Biochemist: The site on this Arenibacter thiamine-phosphate pyrophosphorylase mixes exposed phenylalanines and leucines with acidic and basic side chains, mostly on helices. How does a binder cover the greasy parts without stranding a charge?

The target is: MNLPGYALKLDLKKMEQENSTSDKARIIADLDWNIKIWKTDLQFIEEEITFIERLLKSNAFNTNTPNLFERLQNYGSRIASLTSGCQEIKKDIYTFLRDLEFIGENTHSSVLVAENKRLDKLKAEVKECLVNFKHLKAEIFHYADGVLKMYSKVEK

The starting minibinder is: MSPELKELKRQFKKAAKKLDSRKKLAVMNKVLEIAQTDPDFAGLLSYGLPADVRVDRAKAAANS

Here is the predicted structure of the unmutated complex.
Amino acid sequence: MNLPGYALKLDLKKMEQENSTSDKARIIADLDWNIKIWKTDLQFIEEEITFIERLLKSNAFNTNTPNLFERLQNYGSRIASLTSGCQEIKKDIYTFLRDLEFIGENTHSSVLVAENKRLDKLKAEVKECLVNFKHLKAEIFHYADGVLKMYSKVEK
Amino acid sequence: MSPELKELKRQFKKAAKKLDSRKKLAVMNKVLEIAQTDPDFAGLLSYGLPADVRVDRAKAAANS
Repeated sequence: MNLPGYALKLDLKKMEQENSTSDKARIIADLDWNIKIWKTDLQFIEEEITFIERLLKSNAFNTNTPNLFERLQNYGSRIASLTSGCQEIKKDIYTFLRDLEFIGENTHSSVLVAENKRLDKLKAEVKECLVNFKHLKAEIFHYADGVLKMYSKVEK
Repeated sequence: MSPELKELKRQFKKAAKKLDSRKKLAVMNKVLEIAQTDPDFAGLLSYGLPADVRVDRAKAAANS
């Protein structure tokens, strides 16, 4: 919703129908394909972050673990930073789509090369966000699993 | 043992075995909600947490 609502107020077919170049049409098509993938990935990450935040604040952890509060607080802070970074990526996507609306029939090849580079940078930023989340999630889940196993004796 | 706990344990293991991340997350959310008021359920989270480190990007890459 947030990313599609942001971006999809722009009519991508209308931009393509301005028919300024075949290279512009390719950039728009590539972006449209990536937005669909990114929407799915980012939405799932948001759902996973919601679970992680609930986990970190929950009664599931035993209070006997050394440095538990400090560790959970650190993870919470790192999750918040990652969330903020993902919001900046959504903003960058919106800005890029809006800028493409103003590329007209007078577009030179050097401008289209620059727009392709900008798209590639955006792809790299999304990938970095997904990888950073994956690594932080793995770290949090590994720690939480260790704590839960230490104090989970109900199922003997 | 609670029959509700046995069923949740079965569902969780099945979702983890199938590598269906959305179903696994849904079950993990249910277990966590129950664990807020019943600590006996907290141990079920340990079945799913380590297995969730793999992302579904292998499926996305295969579709590329």

Structural biologist: Its second helix lies along target F44, F51 and L55, and its third reaches F141, D145 and L148. All structures and binding changes here are computed, and no measurement confirms them. Each design is compared with the incumbent, the best so far.

Biochemist: Take Q to N at position 36 with L to W at 45. Binder Q36 meets target S58 and N59, while L45 touches target F51 and L148. Does the pair weaken the interaction?

Structural biologist: Yes, it is predicted to. The pose shifts, N36 only grazes its partners, and W45 meets target L55, A60 and L148. Lost reach or added bulk could be responsible.

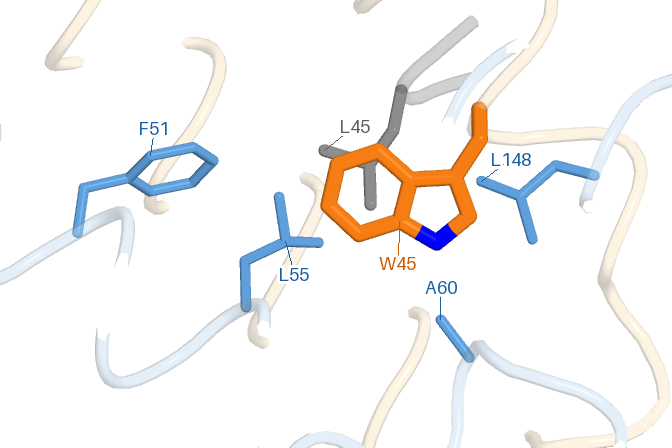
L to W at 45, with the old side chain gray, the new one orange, and target F51, L55, A60 and L148 blue. Dashes in these pictures mark polar contacts in a single prediction; the text follows the consensus of the predictions, so the two can differ.

Biochemist: What is your best estimate for L to K at 5 with Q to H at 36? Binder L5 has no steady target contact, and Q36 has a backbone hydrogen bond with target N59.

Structural biologist: Much weaker binding, by this estimate. H36 loses that bond and K5 finds no partner. Lysine might also disturb the binder's fold, so the cause is uncertain.

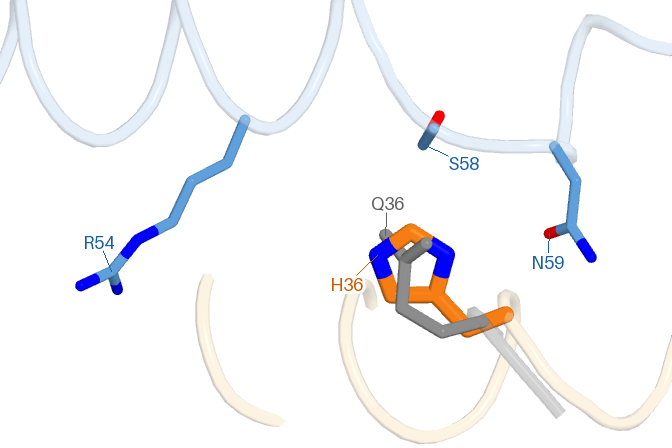
Q to H at 36, beside target R54, S58 and N59.

Biochemist: Explain what L to R at 32 with A to S at 42 does. Binder L32 rests against target F51, R54 and L55, and A42 against A60.

Structural biologist: It severely impairs predicted binding, leaving no reliable pose. Arginine plausibly suits a greasy patch beside target R54 poorly, though the serine may contribute.

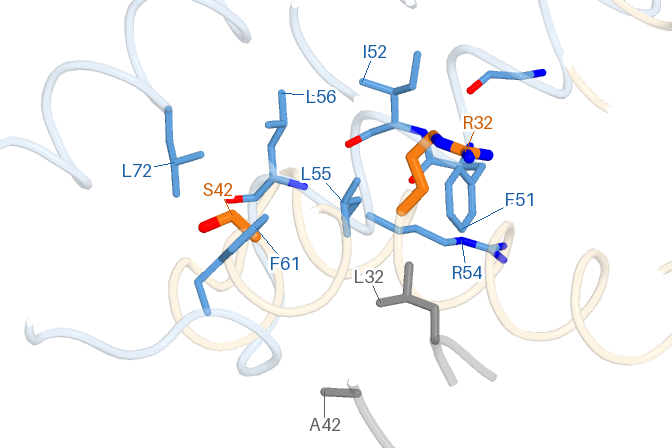
L to R at 32 and A to S at 42, overlaid on the earlier pose near target F51, R54 and L55.

Biochemist: Does G to M at 43 with P to R at 50 weaken the interaction? Binder G43 grazes target S152, and P50 touches D145.

Structural biologist: No, the modelled interaction tightens, and this becomes the incumbent. R50 forms a salt bridge with target D145, despite nearby K149, while M43 still only brushes S152. Binder S46 gains a hydrogen bond to D145, and D56 pairs with target K137. Charge pairing may help, as may replacing glycine and proline in a helix, but neither mutation earns sole credit.

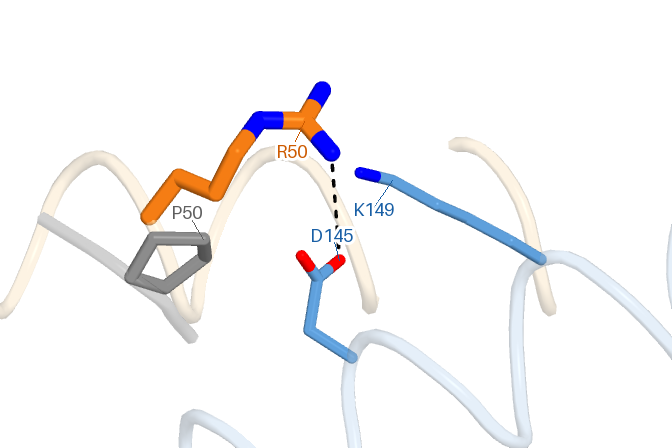
P to R at 50, beside target D145 and K149.

Biochemist: Your estimate for D to N at 52? Binder D52 pairs with target K137 and touches F141, but sits near acidic E48.

Structural biologist: Binding is preserved, by this estimate, and the incumbent stays. N52 hydrogen-bonds to K137 and still touches F141. Losing an attraction and a repulsion together may roughly cancel.

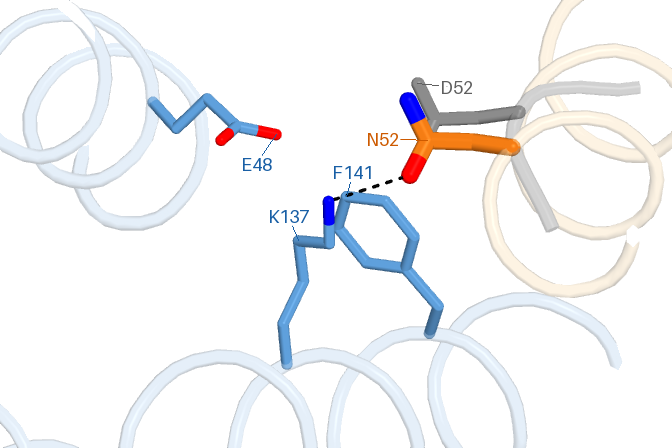
D to N at 52, among target E48, K137 and F141.

Biochemist: Explain the effect of L to S at 45. In the incumbent, this leucine contacts target L55 and L148.

Structural biologist: It impairs predicted binding. Serine keeps L148 but loses L55, and is probably too small and polar to fill the space between them.

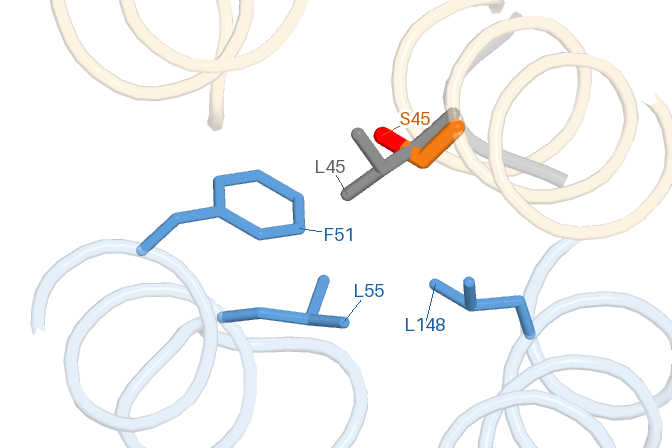
L to S at 45, near target F51, L55 and L148.

Biochemist: Does L to Y at 45, replacing that same leucine, weaken the interaction?

Structural biologist: Yes, greatly, in the prediction. Y45 meets target F141 instead of L55 and L148, and binder S46 loses L148 too. With serine and the tryptophan-containing design also worse, leucine's shape seems to matter more than sheer bulk.

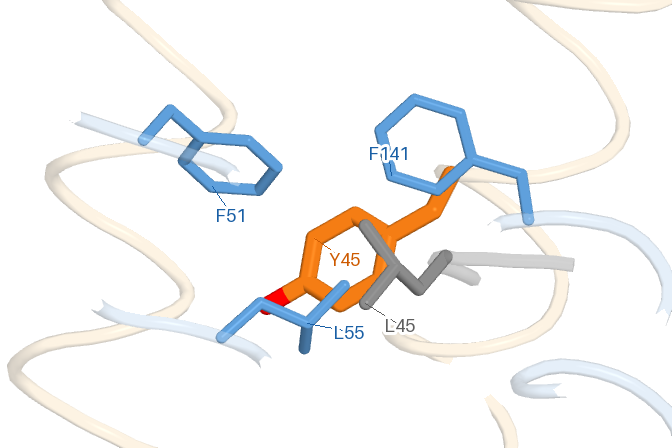
L to Y at 45 near target F51, L55 and F141, with the old binder overlaid on the new pose.

Biochemist: How would you rate N to D at 29 with S to A at 46? Binder N29 lies against target F51, while S46 hydrogen-bonds to D145 and touches L148.

Structural biologist: Far weaker binding is expected, with no dependable pose. A carboxylate against an aromatic face could be costly, as could the missing hydroxyl. This design cannot separate them.

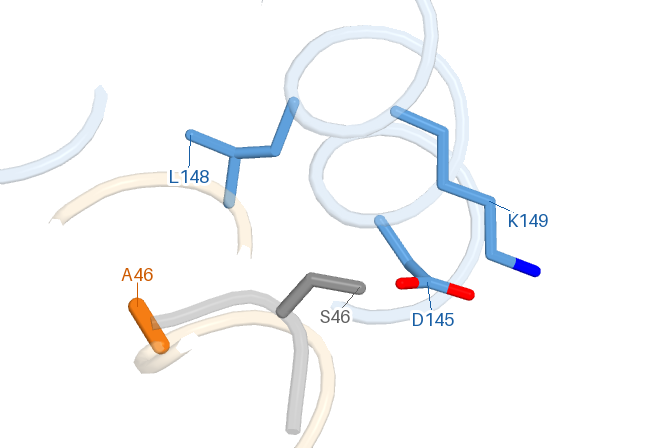
S to A at 46, overlaid on the earlier pose near target D145, L148 and K149.

Biochemist: Explain what L to R at 49 does. Binder L49 nestles among target F51, L55, F141 and A144.

Structural biologist: It sharply impairs computed binding. Of those partners R49 retains only F141, and binder S46 loses its hold on target D145 and L148. This hydrophobic hollow probably cannot accommodate a charge.

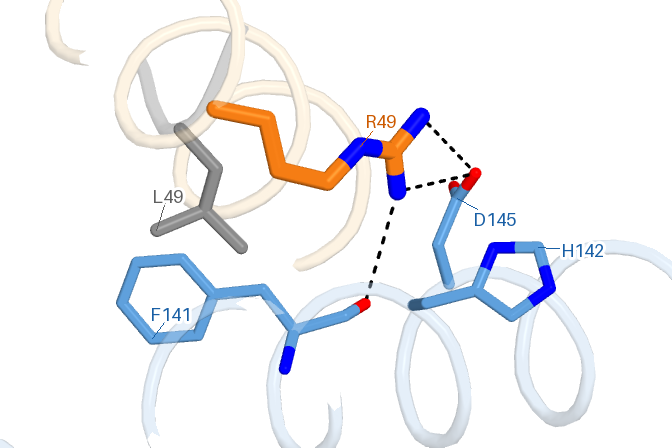
L to R at 49 near target F141, H142 and D145, with the old binder overlaid on the new pose.

Biochemist: Does L to Y at 25 with L to H at 49 weaken the interaction? Binder L25 contacts target F44, E47, E48 and F51, and L49 fills that hollow.

Structural biologist: Yes, the predicted loss is large. The pose moves, Y25 gives up target F44 and E47 while gaining F141, and H49 touches only A138 and F141. Either ring may fit poorly where leucine sat.

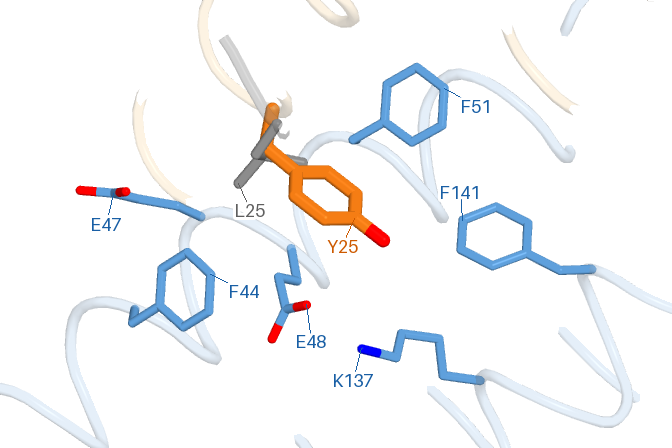
L to Y at 25, among target F44, E47, E48, F51, K137 and F141.

Biochemist: Your estimate for L to A at 25 alone, where the leucine spans target F44 and F51?

Structural biologist: Greatly weakened binding, by this estimate, and no convincing pose. A methyl group presumably cannot cover both rings, which marks binder L25 as a likely anchor.

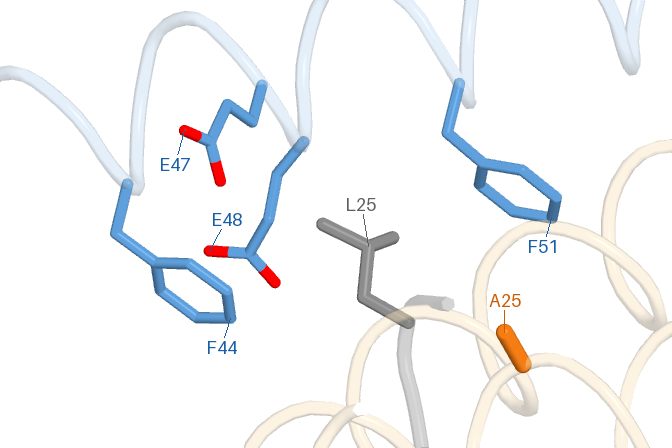
L to A at 25, overlaid on the earlier pose near target F44, E47, E48 and F51.

Biochemist: Explain the effect of L to H at 32, the leucine against target F51, R54 and L55.

Structural biologist: It badly impairs modelled binding, and no trustworthy pose emerges. Together with the earlier arginine design, this suggests the patch needs a nonpolar partner.

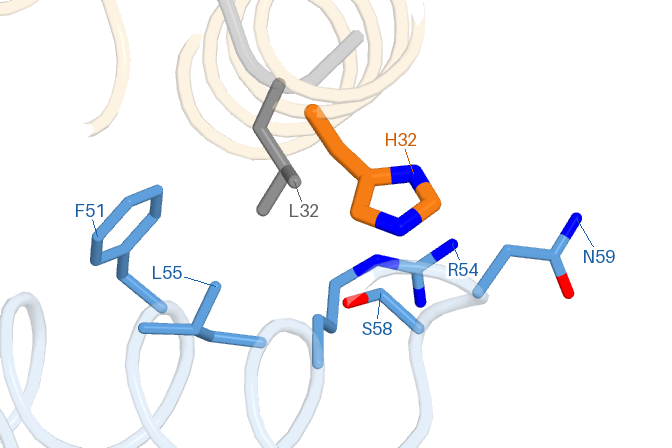
L to H at 32, near target F51, R54, L55, S58 and N59.

Biochemist: Does S to R at 46 weaken the interaction? The serine hydrogen-bonds to target D145 and touches L148.

Structural biologist: Yes, markedly, in the prediction. Yet R46 forms a salt bridge with D145 and contacts L148 and K149, while binder A42 loses target Y151. The contacts hardly explain so large a drop, though crowding beside binder R50 is possible.

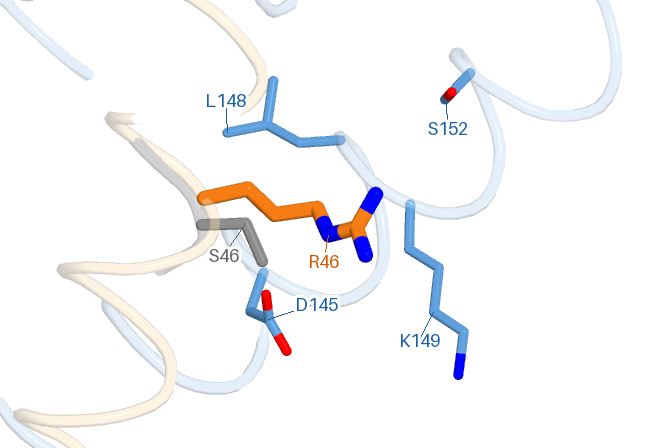
S to R at 46, near target D145, L148, K149 and S152.

Biochemist: Your estimate for A to R at 42? The incumbent's alanine touches target Y151.

Structural biologist: Stronger binding, by this estimate, making this the incumbent. R42 hydrogen-bonds to the backbone of target A60 and lies against A60 and L148. Binder D56 also gains a salt bridge with target K134. Arginine's length probably lets it cover nonpolar surface while its tip reaches the loop.

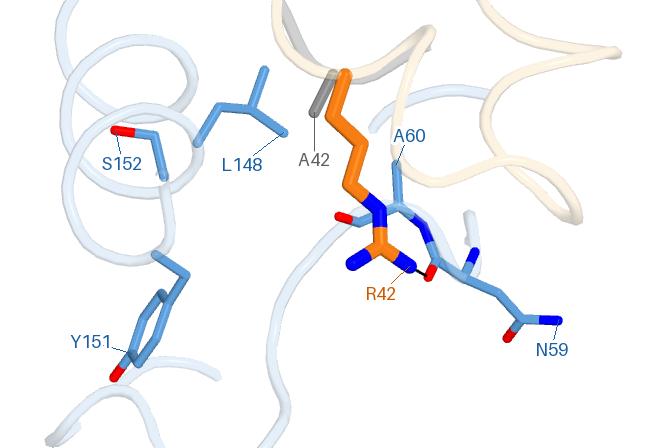
A to R at 42, near target N59, A60, L148, Y151 and S152.

Biochemist: Explain what S to Q at 21 with R to N at 22 does. Both touch target F44, and R22 pairs with E47.

Structural biologist: It leaves predicted binding about unchanged, so the incumbent stands. Q21 keeps F44, while N22 only skims F44 and E47. The salt bridge seems dispensable, unless glutamine compensates.

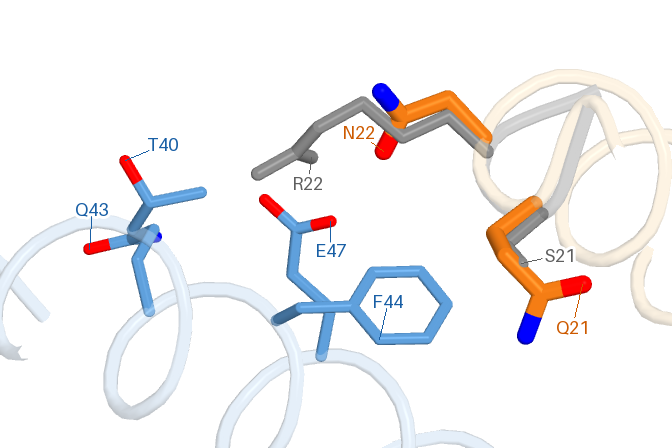
S to Q at 21 and R to N at 22, near target T40, Q43, F44 and E47.

Biochemist: Does R to Q at 57 weaken the interaction? Binder R57 has no lasting target contact.

Structural biologist: No, the computed interaction is essentially unaffected. Glutamine finds no steady partner either, which probably explains it. The incumbent stays.

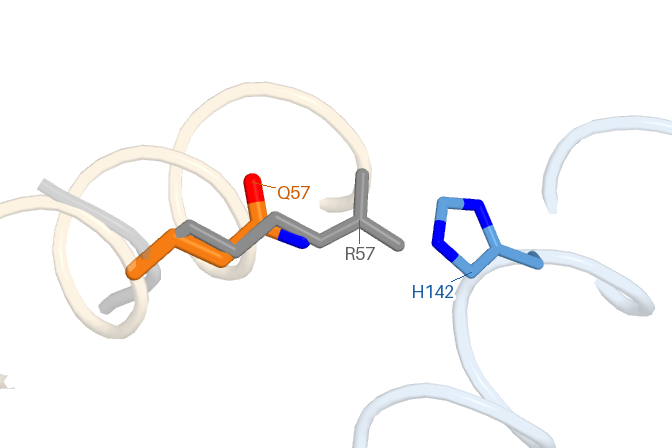
R to Q at 57, near target H142.

Biochemist: How would you rate S to L at 21 with M to A at 43? Binder S21 touches target F44, and M43 now rests on S152.

Structural biologist: Much weaker binding is predicted, without a credible pose. Position 21 accepted glutamine and position 43 began as glycine, so simple size arguments fall short and the cause remains unclear.

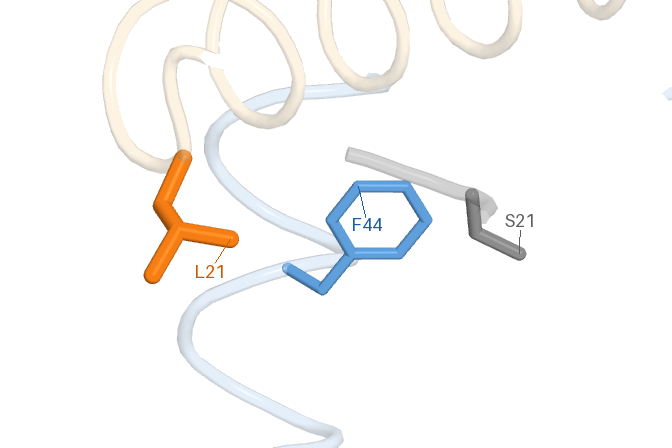
S to L at 21, overlaid on the earlier pose beside target F44.

Biochemist: Explain the effect of N to S at 29 with S to A at 46. Binder N29 touches target F51 and now hydrogen-bonds to R54, while S46 meets D145 and L148.

Structural biologist: Predicted binding hardly changes, and the incumbent remains. S29 just brushes F51, A46 keeps L148, and both hydrogen bonds vanish. This points to aspartate at 29 as the earlier problem, although the incumbent has changed since.

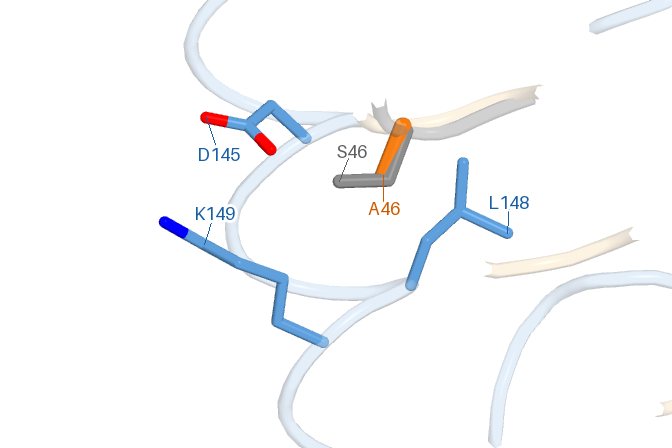
S to A at 46, beside target D145, L148 and K149.

Biochemist: Does A to V at 16 weaken the interaction? This alanine, in the binder's first helix, has no steady target contact.

Structural biologist: No, the modelled interaction is much the same, probably because valine also stays clear of the target. It is not carried forward.

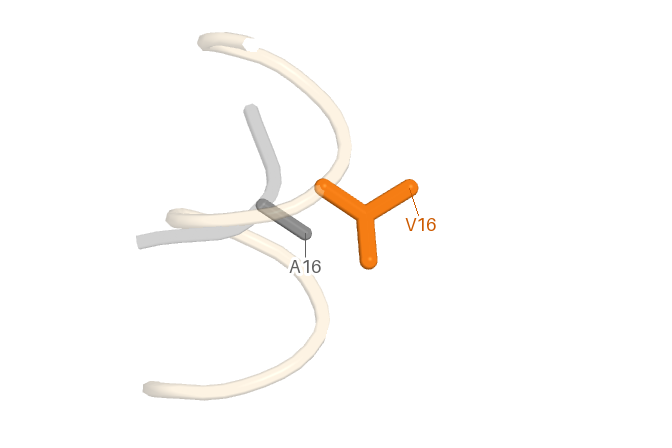
A to V at 16, with no target residue close enough to draw.

Biochemist: Which design is best overall?

Structural biologist: The one carrying G to M at 43, P to R at 50 and A to R at 42. It is predicted to bind far better than the start, with a confidently modelled interface.

Its sequence is: MSPELKELKRQFKKAAKKLDSRKKLAVMNKVLEIAQTDPDFRMLLSYGLRADVRVDRAKAAANS

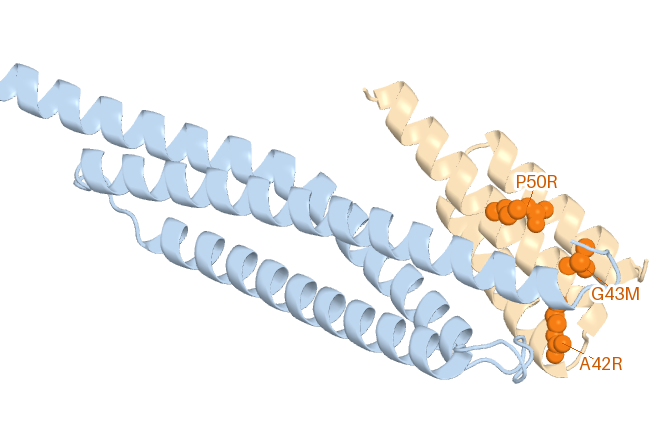
The final complex, with the target pale blue, the binder pale orange, and side chains that differ from the start as orange spheres.

Biochemist: So what does this target want from a binder?

Structural biologist: The predictions favor leucines at binder positions 25, 32, 45 and 49, covering target F44, F51, L55, F141 and L148. Every design replacing one fares worse, whether the substitute is small, aromatic or charged.

Around that core, they favor arginine at 42 reaching the target's A60 backbone, and the combination of methionine at 43 with arginine at 50, which pairs with target D145. Binder D52 and D56 meet the target's lysines, though asparagine serves equally at 52. Glutamine at 36 seems worth keeping, but it changes only alongside other mutations.

They favor a small residue at 46 and, tentatively, a neutral one at 29. Avoid putting charge into the leucine core, and do not count on a new salt bridge alone: arginine at 46 makes one and is still predicted to bind far worse.